# Tuning a minibinder for a Leuconostoc bacteriocin immunity protein

The target is a bacteriocin immunity protein from Leuconostoc.

Target sequence: MFKNNDQKFLMSFVSNHANLTDAEKNIISKTLNQLNDQHVSQYREMGLLTHSLQILSLNCKLSTDGLLLLKKLHQKDWFVGILYNLRFLR

Starting binder: SSAFKRAEREVKKYLIKYGLKILKESEGDKKVQLKYIKKFADKIEPVLENIMSKAEAKDIATKIKTNPEAQDLVLVHMLYLAKLALQ

Predicted structure:
Amino acid sequence: MFKNNDQKFLMSFVSNHANLTDAEKNIISKTLNQLNDQHVSQYREMGLLTHSLQILSLNCKLSTDGLLLLKKLHQKDWFVGILYNLRFLR
Amino acid sequence: SSAFKRAEREVKKYLIKYGLKILKESEGDKKVQLKYIKKFADKIEPVLENIMSKAEAKDIATKIKTNPEAQDLVLVHMLYLAKLALQ
């Protein structure tokens, strides 16, 4: 059972968007698995998801549903995510 | 908060600006990429000071200038946003 808004958002998105590719579904599933771990930062994991989808987009491998997800992530918490990832790099 | 949203808008502005310069001058040239990544870091340091401590803002700017993983993260955001802006 998912217990935070990011998990609920991603689960809903997958349920409502049938044209996600297997690669996109795999990336989202990995993120959902990480979000179940209470010791990981939700902002870090959502930032890593954003990063993975951006790479797919730059390689022309992002579906229209994948692009919609990426645009929503950029409206949601992309800035917090990038700051979190930058803050915790060694 | 409105300070956070202003900082977000300013950082996005600089990502697009320097992403466009990279696309114009040479997308694949690592020297061009690093030049604009470092300029980006210098521009956002004072912007970040509006939403975090000066020490934290300096730490982030320094990582962007020196850490290859931070540089890759910034570059991907620059290119994605710049290409989106050209549509």
């Amino acid at each position: 059972m998912f217990k935070n808004n990011d998990q609920k958002f991603l689960m809903s998105f997958v349920s409502n968007h049938a044209n996600l590719t297997d690669a996109e579904k795999n990336i989202i599933s990995k993120t959902l698995n990480q979000l179940n771990d209470q010791h990981v930062s939700q902002y870090r994991e959502m930032g890593l998801l954003t990063h993975s989808l951006q790479i797919l987009s730059l390689n022309c491998k992002l579906s229209t549903d994948g692009l919609l997800l990426l645009k929503k992530l950029h409206q949601k918490d992309w800035f917090v995510g990038i700051l979190y990832n930058l803050r915790f790099l060694r | 908060s409105s300070a956070f949203k202003r900082a977000e808008r300013e950082v996005k502005k600089y990502l697009i600006k320097y992403g466009l310069k990279i696309l114009k001058e040479s997308e694949g040239d690592k020297k061009v990429q690093l030049k604009y990544i470092k300029k980006f870091a210098d521009k956002i340091e004072p912007v970040l000071e509006n939403i975090m401590s000066k020490a934290e803002a300096k730490d982030i700017a320094t990582k962007i200038k020196t850490n290859p993983e931070a540089q890759d993260l910034v570059l991907v955001h620059m290119l994605y946003l710049a290409k989106l802006a050209l549509q």

All structures and binding outcomes here are computed, and none has been measured.

## Around the target's Trp78 and C-terminal tail

What happens with Ala3Pro, Leu15Phe and Ala82Gly in the binder? Leu15 rests against the target's Trp78, while neither alanine makes steady contact.

Prediction: Expected affinity is about the same, so the starting design remains the running best. Phe15 keeps target Trp78 and also reaches Ile82, and binder His77 gains a hydrogen bond to target Gln54. Proline and glycine tend to destabilize helices, which may cancel those gains.

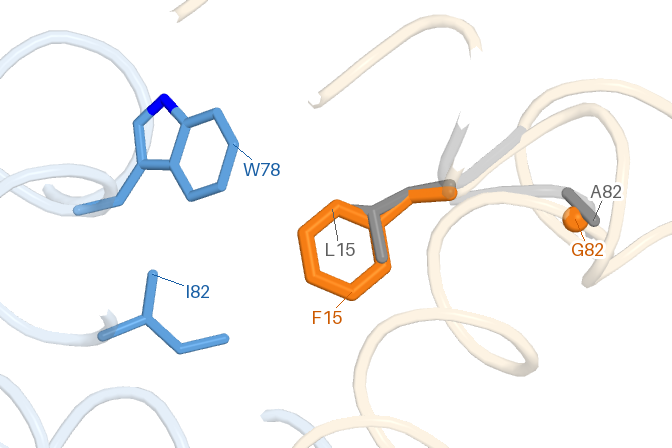
Leu15Phe and Ala82Gly with target Trp78 and Ile82, showing old side chains in gray, new ones in orange and target residues in blue. In every panel, a dashed line is a polar contact in that particular model; a bond that most other predictions lack is treated as absent in the text.

How does the binder respond to Leu15Ile, Ile64Val and Ala70Ile? Leu15 touches target Trp78, Ile64 meets target Leu86, and Ala70 grazes target Leu86 and Leu89.

Prediction: These mutations are expected to hurt. Ile15 holds Trp78 and Ile70 meets Leu89, but Val64 hardly reaches Leu86. Among other losses, binder Lys63 gives up its hydrogen bond to that leucine's backbone. Shrinking one side chain while enlarging another may shift the target's tail.

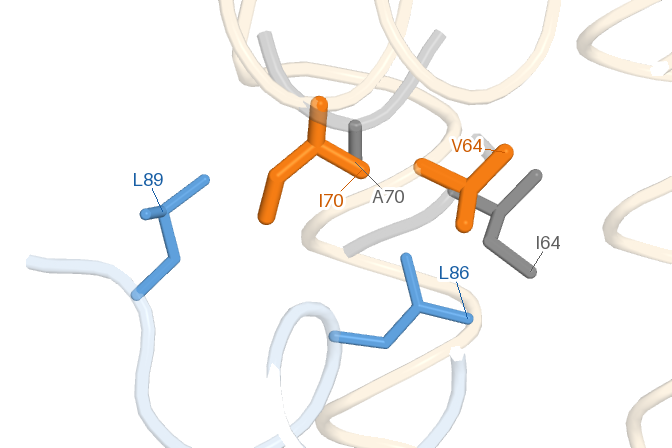
Ala70Ile and Ile64Val with target Leu86 and Leu89.

What do Lys38Tyr and Glu69Arg do? Binder Lys38 has no steady partner on the target, and Glu69 lies against target Leu89.

Prediction: Computed affinity increases, and this design becomes the running best. Arg69 keeps the Leu89 contact, Tyr38 stays off the interface, and binder Asp72 gains a hydrogen bond to target His51. That bond may contribute, but neither mutation can be credited alone.

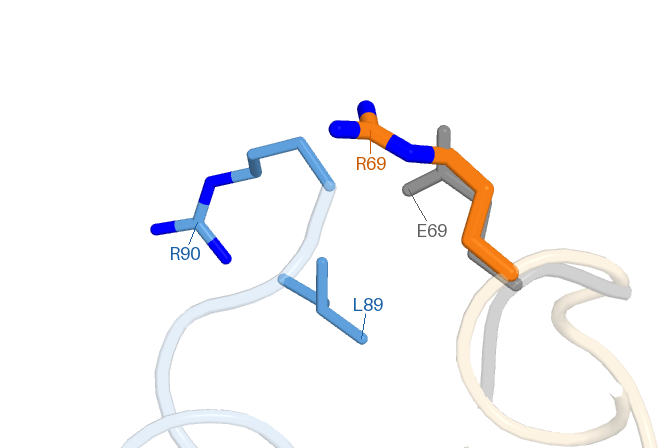
Glu69Arg with target Leu89 and Arg90.

What about Met52Phe, Lys63Thr and Lys83Tyr? Binder Met52 touches target Leu83, and binder Lys83 touches target Leu58. Lys63 hydrogen-bonds to the target backbone at Leu86, Arg87 and Leu89, and also leans on Leu89.

Prediction: Modelled affinity is far lower. Phe52 and Tyr83 keep the old partners, with Phe52 adding target Arg87, but Thr63 only brushes target Leu86 and Arg90. The lost backbone bonds are a likely cause: lysine can reach exposed carbonyls at the end of a helix, whereas threonine is probably too short.

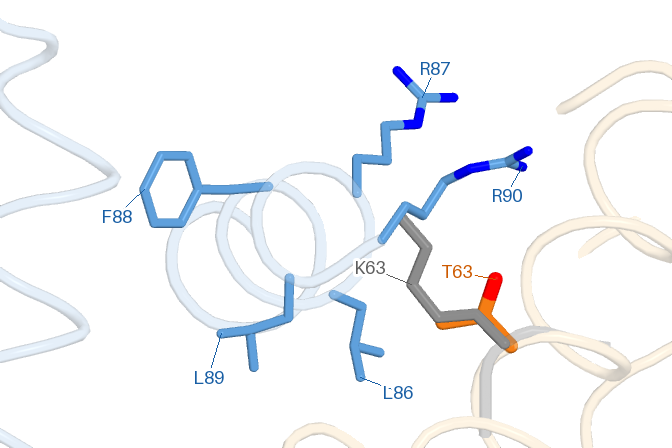
Lys63Thr with target Leu86, Arg87, Phe88, Leu89 and Arg90.

## The aromatic contacts

How does a design with Glu8Phe and Tyr80Asn fare? Binder Glu8 hydrogen-bonds to target Trp78 and lies against Trp78 and Phe79. Binder Tyr80 sits among target Gln54, Ser57, Leu70 and His74.

Prediction: Expected affinity decreases sharply. The binder cannot be placed reliably, so its new contacts are unknown. Removing a hydrogen-bond acceptor from one helix and a broad ring from another plausibly loosens both.

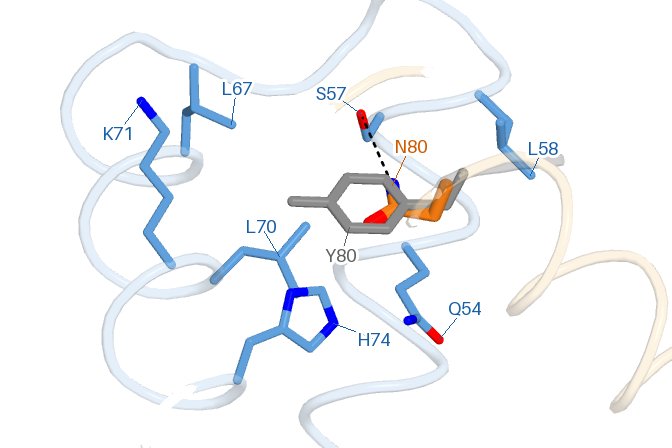
Tyr80Asn with target residues including Gln54, Ser57, Leu70 and His74.

What follows from Phe4Glu, Glu8Ala and Ile64Arg? Binder Phe4 covers target Phe79, Val80 and Leu83, Glu8 engages target Trp78 and Phe79, and Ile64 meets target Leu86.

Prediction: The combination is expected to hurt badly, and no dependable bound arrangement emerges. Charged groups replace side chains that faced hydrophobic surface, where burying a charge is probably costly. Alanine also cannot supply Glu8's hydrogen bond.

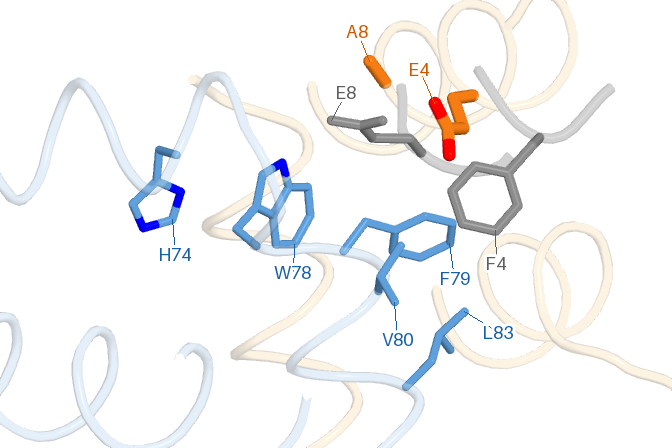
Phe4Glu and Glu8Ala, overlaid on the earlier design's pose, with target His74, Trp78, Phe79, Val80 and Leu83.

Where do Leu15Phe, Glu49Lys and His77Lys lead? Binder Leu15 touches target Trp78, and Glu49 has no steady contact. His77 hydrogen-bonds to target Gln54 and nestles against Gln54, Trp78 and Ile82.

Prediction: Computed affinity is higher, and all three mutations join the running best. Lys77 hydrogen-bonds to target His74 as well as Gln54, and both Lys77 and Phe15 contact Trp78 and Ile82. Some packing is lost, including binder Leu73's against target Ile82 and Leu86. Lysine may suit this spot because its carbon chain lies along nonpolar surface while its tip reaches polar partners, though its contribution is not isolated.

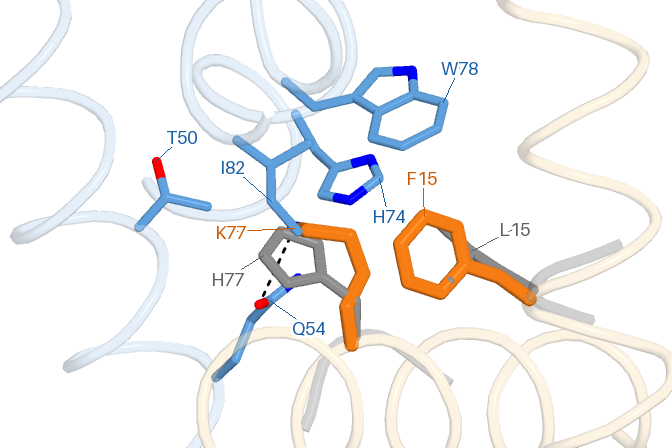
His77Lys and Leu15Phe with target Thr50, Gln54, His74, Trp78 and Ile82.

## The target helix from His51 to Leu58

What is the effect of Val76Thr, Leu79Ile and Leu81Tyr? Binder Val76 fits among target His51, Gln54, Ile55 and Leu58. Leu79 touches target Leu58, and Leu81 touches target His74.

Prediction: Modelled affinity decreases steeply. Thr76 retains His51 and Gln54 but loses Ile55 and Leu58. Ile79 keeps Leu58, and Tyr81 switches to target Trp78. Threonine resembles valine in shape, so its hydroxyl may be a poor match for the hydrophobic side of this pocket.

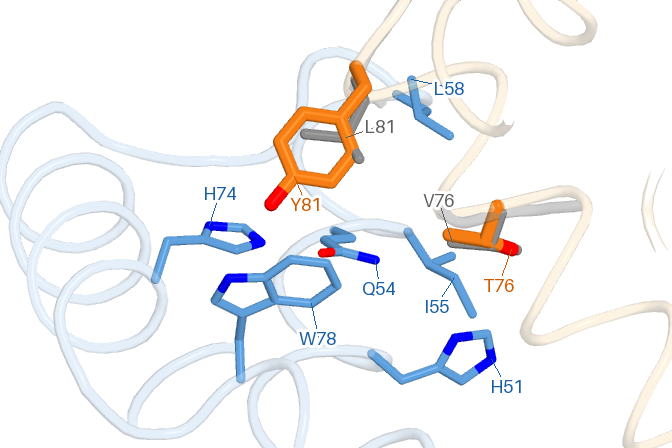
Val76Thr and Leu81Tyr with target His51, Gln54, Ile55, Leu58, His74 and Trp78.

What if the binder takes Ile60Glu and Asp72Gln? Ile60 rests on target Leu86 and Arg87, and Asp72 hydrogen-bonds to target His51.

Prediction: This pair is expected to hurt. Glu60 only skims target Leu83, Leu86 and Arg87, Gln72 lacks the His51 bond, and binder Met52 loses target Leu83. Any attraction between glutamate and Arg87 seems too small to repay those losses.

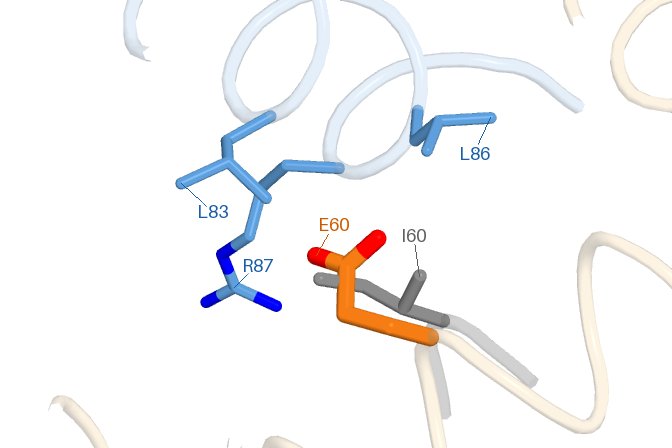
Ile60Glu with target Leu83, Leu86 and Arg87.

How do Lys12Glu, Phe15Lys and Val76Leu play out? Binder Lys12 and Phe15 both touch target Trp78, with Phe15 also reaching Ile82. Val76 occupies the pocket between target His51 and Leu58.

Prediction: Expected affinity is much lower, and the modelled complex is too uncertain to read contacts from. The new charges may disrupt packing around Trp78, or leucine may crowd valine's pocket.

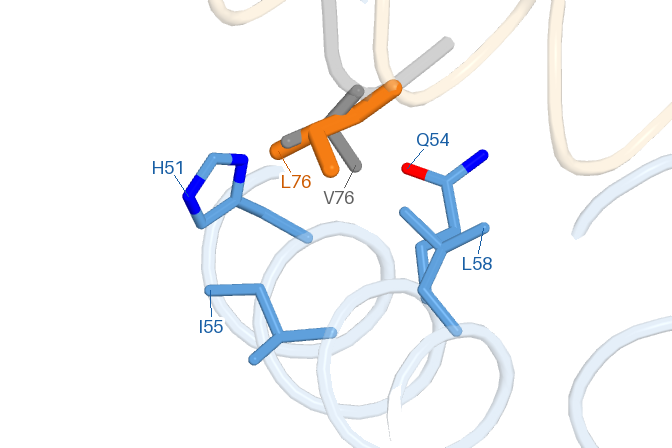
Val76Leu with target His51, Gln54, Ile55 and Leu58.

What comes of Lys77Trp and Lys83Met? Binder Lys77 bonds to target Gln54 and His74 while lying along Trp78 and Ile82. Lys83 touches target Leu58.

Prediction: Computed affinity decreases. Trp77 touches all of lysine's partners plus target Thr50, but forms neither hydrogen bond, and Met83 scarcely meets Leu58. Broader contact at position 77 may be a poor trade for well-placed polar bonds.

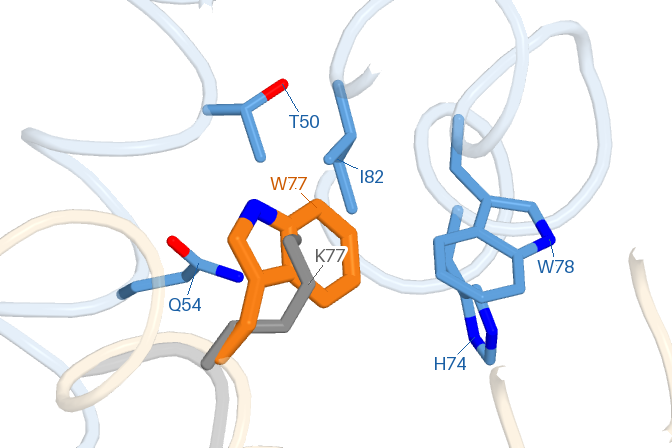
Lys77Trp with target Thr50, Gln54, His74, Trp78 and Ile82.

## The periphery and the patch around target Phe79

What do Ala3Lys, Gly28Glu and Asn50Lys bring? None of these binder positions is in steady contact with the target.

Prediction: The mutations are expected to help, and this design is the new running best. The new side chains make no steady target contact either, and binder Leu81 loses target His74, so contacts do not explain the gain. An effect on helix stability or overall charge is possible.

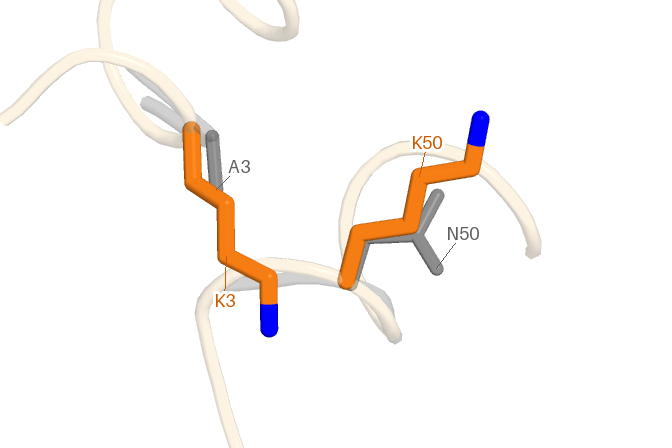
Ala3Lys and Asn50Lys, with no target residue near enough to draw.

How about Glu8Phe, Glu56Ala and Leu79Val? Binder Glu8 bonds to target Trp78 and touches Trp78 and Phe79. Glu56 forms a salt bridge with target Arg87, and Leu79 meets target Leu58.

Prediction: Modelled affinity is lower. Phe8 keeps only Phe79, and Ala56 cannot form the salt bridge. Val79 still reaches Leu58, but binder Val76 and Lys83 no longer do. Both the polar losses and the looser packing could contribute.

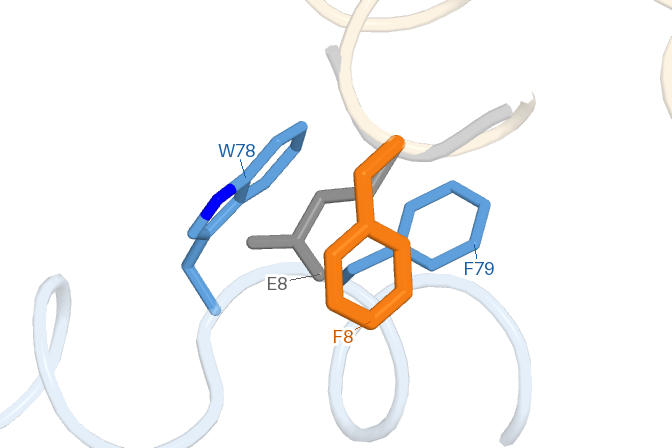
Glu8Phe with target Trp78 and Phe79.

What changes with Phe4Leu and Lys83His? Binder Phe4 spans target Phe79, Val80 and Leu83, while binder Lys83 lies against target Leu58.

Prediction: Expected affinity decreases greatly. Leu4 reaches only Phe79, and His83 has no steady partner. Binder Val76 loses Leu58, and binder Arg69 comes near the like-charged target Arg44. Leucine may simply be too small to cover the patch that the ring did.

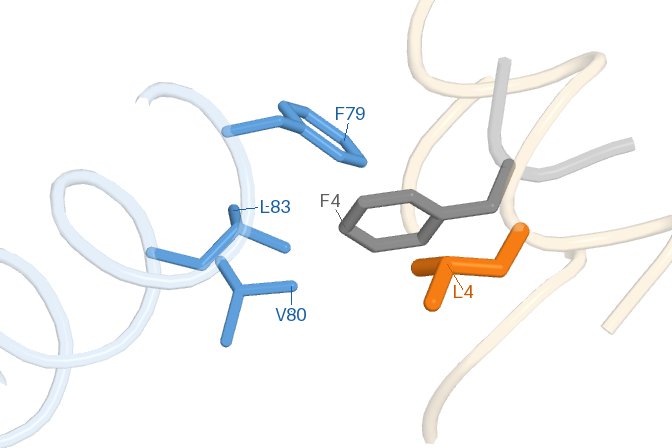
Phe4Leu with target Phe79, Val80 and Leu83.

## The middle of the site, near target Ile82

How does the design take Glu8Asp and Lys77Arg? Binder Glu8 hydrogen-bonds to target Trp78, and Lys77 to target Gln54 and His74.

Prediction: Computed affinity is far lower, although both charges are preserved. Asp8 keeps glutamate's bond and packing. Arg77 stays against target Trp78 and Ile82 but loses lysine's hydrogen bonds. This points toward position 77, where arginine's broad tip may fit poorly, though Asp8 could share the cost.

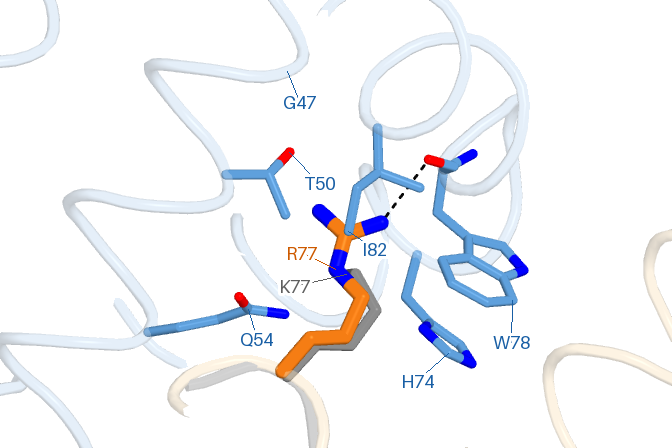
Lys77Arg with target Gly47, Thr50, Gln54, His74, Trp78 and Ile82.

What results from Phe4Met and Leu73Ile? Binder Phe4 covers target Phe79, Val80 and Leu83, and Leu73 touches target His51.

Prediction: These mutations are expected to hurt. Met4 holds only Phe79, Ile73 trades His51 for target Ile82 and Leu86, and binder Asn67 loses its hydrogen bond to the backbone of target Arg90. As with leucine, hydrophobicity alone seems insufficient at position 4.

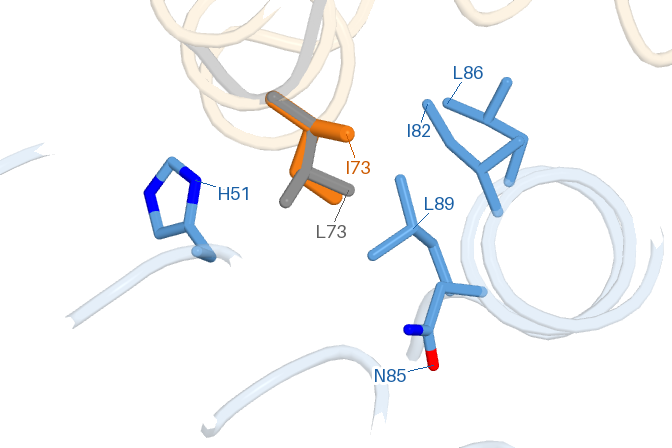
Leu73Ile with target His51, Ile82, Asn85, Leu86 and Leu89.

## The whole interface

The overall best design carries Ala3Lys, Leu15Phe, Gly28Glu, Lys38Tyr, Glu49Lys, Asn50Lys, Glu69Arg and His77Lys. Its predicted affinity is far higher than the starting design's, and its interface is modelled with confidence.

Final binder: SSKFKRAEREVKKYFIKYGLKILKESEEDKKVQLKYIYKFADKIEPVLKKIMSKAEAKDIATKIKTNPRAQDLVLVKMLYLAKLALQ

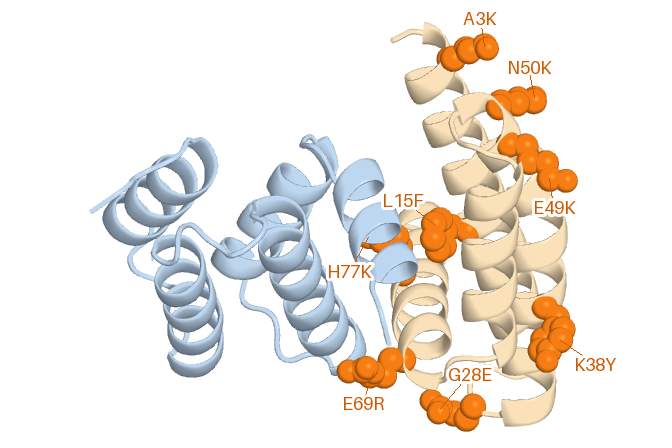
The final complex, with the target in pale blue, the binder in pale orange and side chains that differ from the start as orange spheres.

What does this target want from a binder? Because the mutations come in groups, preferences at single positions are inferences.

On the binder's first helix, the predictions favor phenylalanine at position 4 to cover target Phe79, Val80 and Leu83. They also favor a hydrogen-bond acceptor, Glu8, for target Trp78, and a large hydrophobic residue such as Phe15 against the same ring.

Toward the target's tail, they favor hydrophobic Ile60 and Ile64 against target Leu86, acidic Glu56 opposite target Arg87, and the long donor Lys63 for the exposed backbone.

On the binder's fourth helix, they favor Asp72 bonding to target His51, compact nonpolar Val76 beside target Ile55 and Leu58, and Lys77 bonding to target Gln54 and His74. The ring of Tyr80 covers the neighboring surface, while binder Leu79 and Lys83 lie against target Leu58.

The predictions argue against putting charged or polar groups at binder positions 4, 15, 60, 64 and 76, against giving up the rings at 4 and 80, and against replacements that lose the hydrogen bonds at 8, 63, 72 or 77, even when the charge stays the same.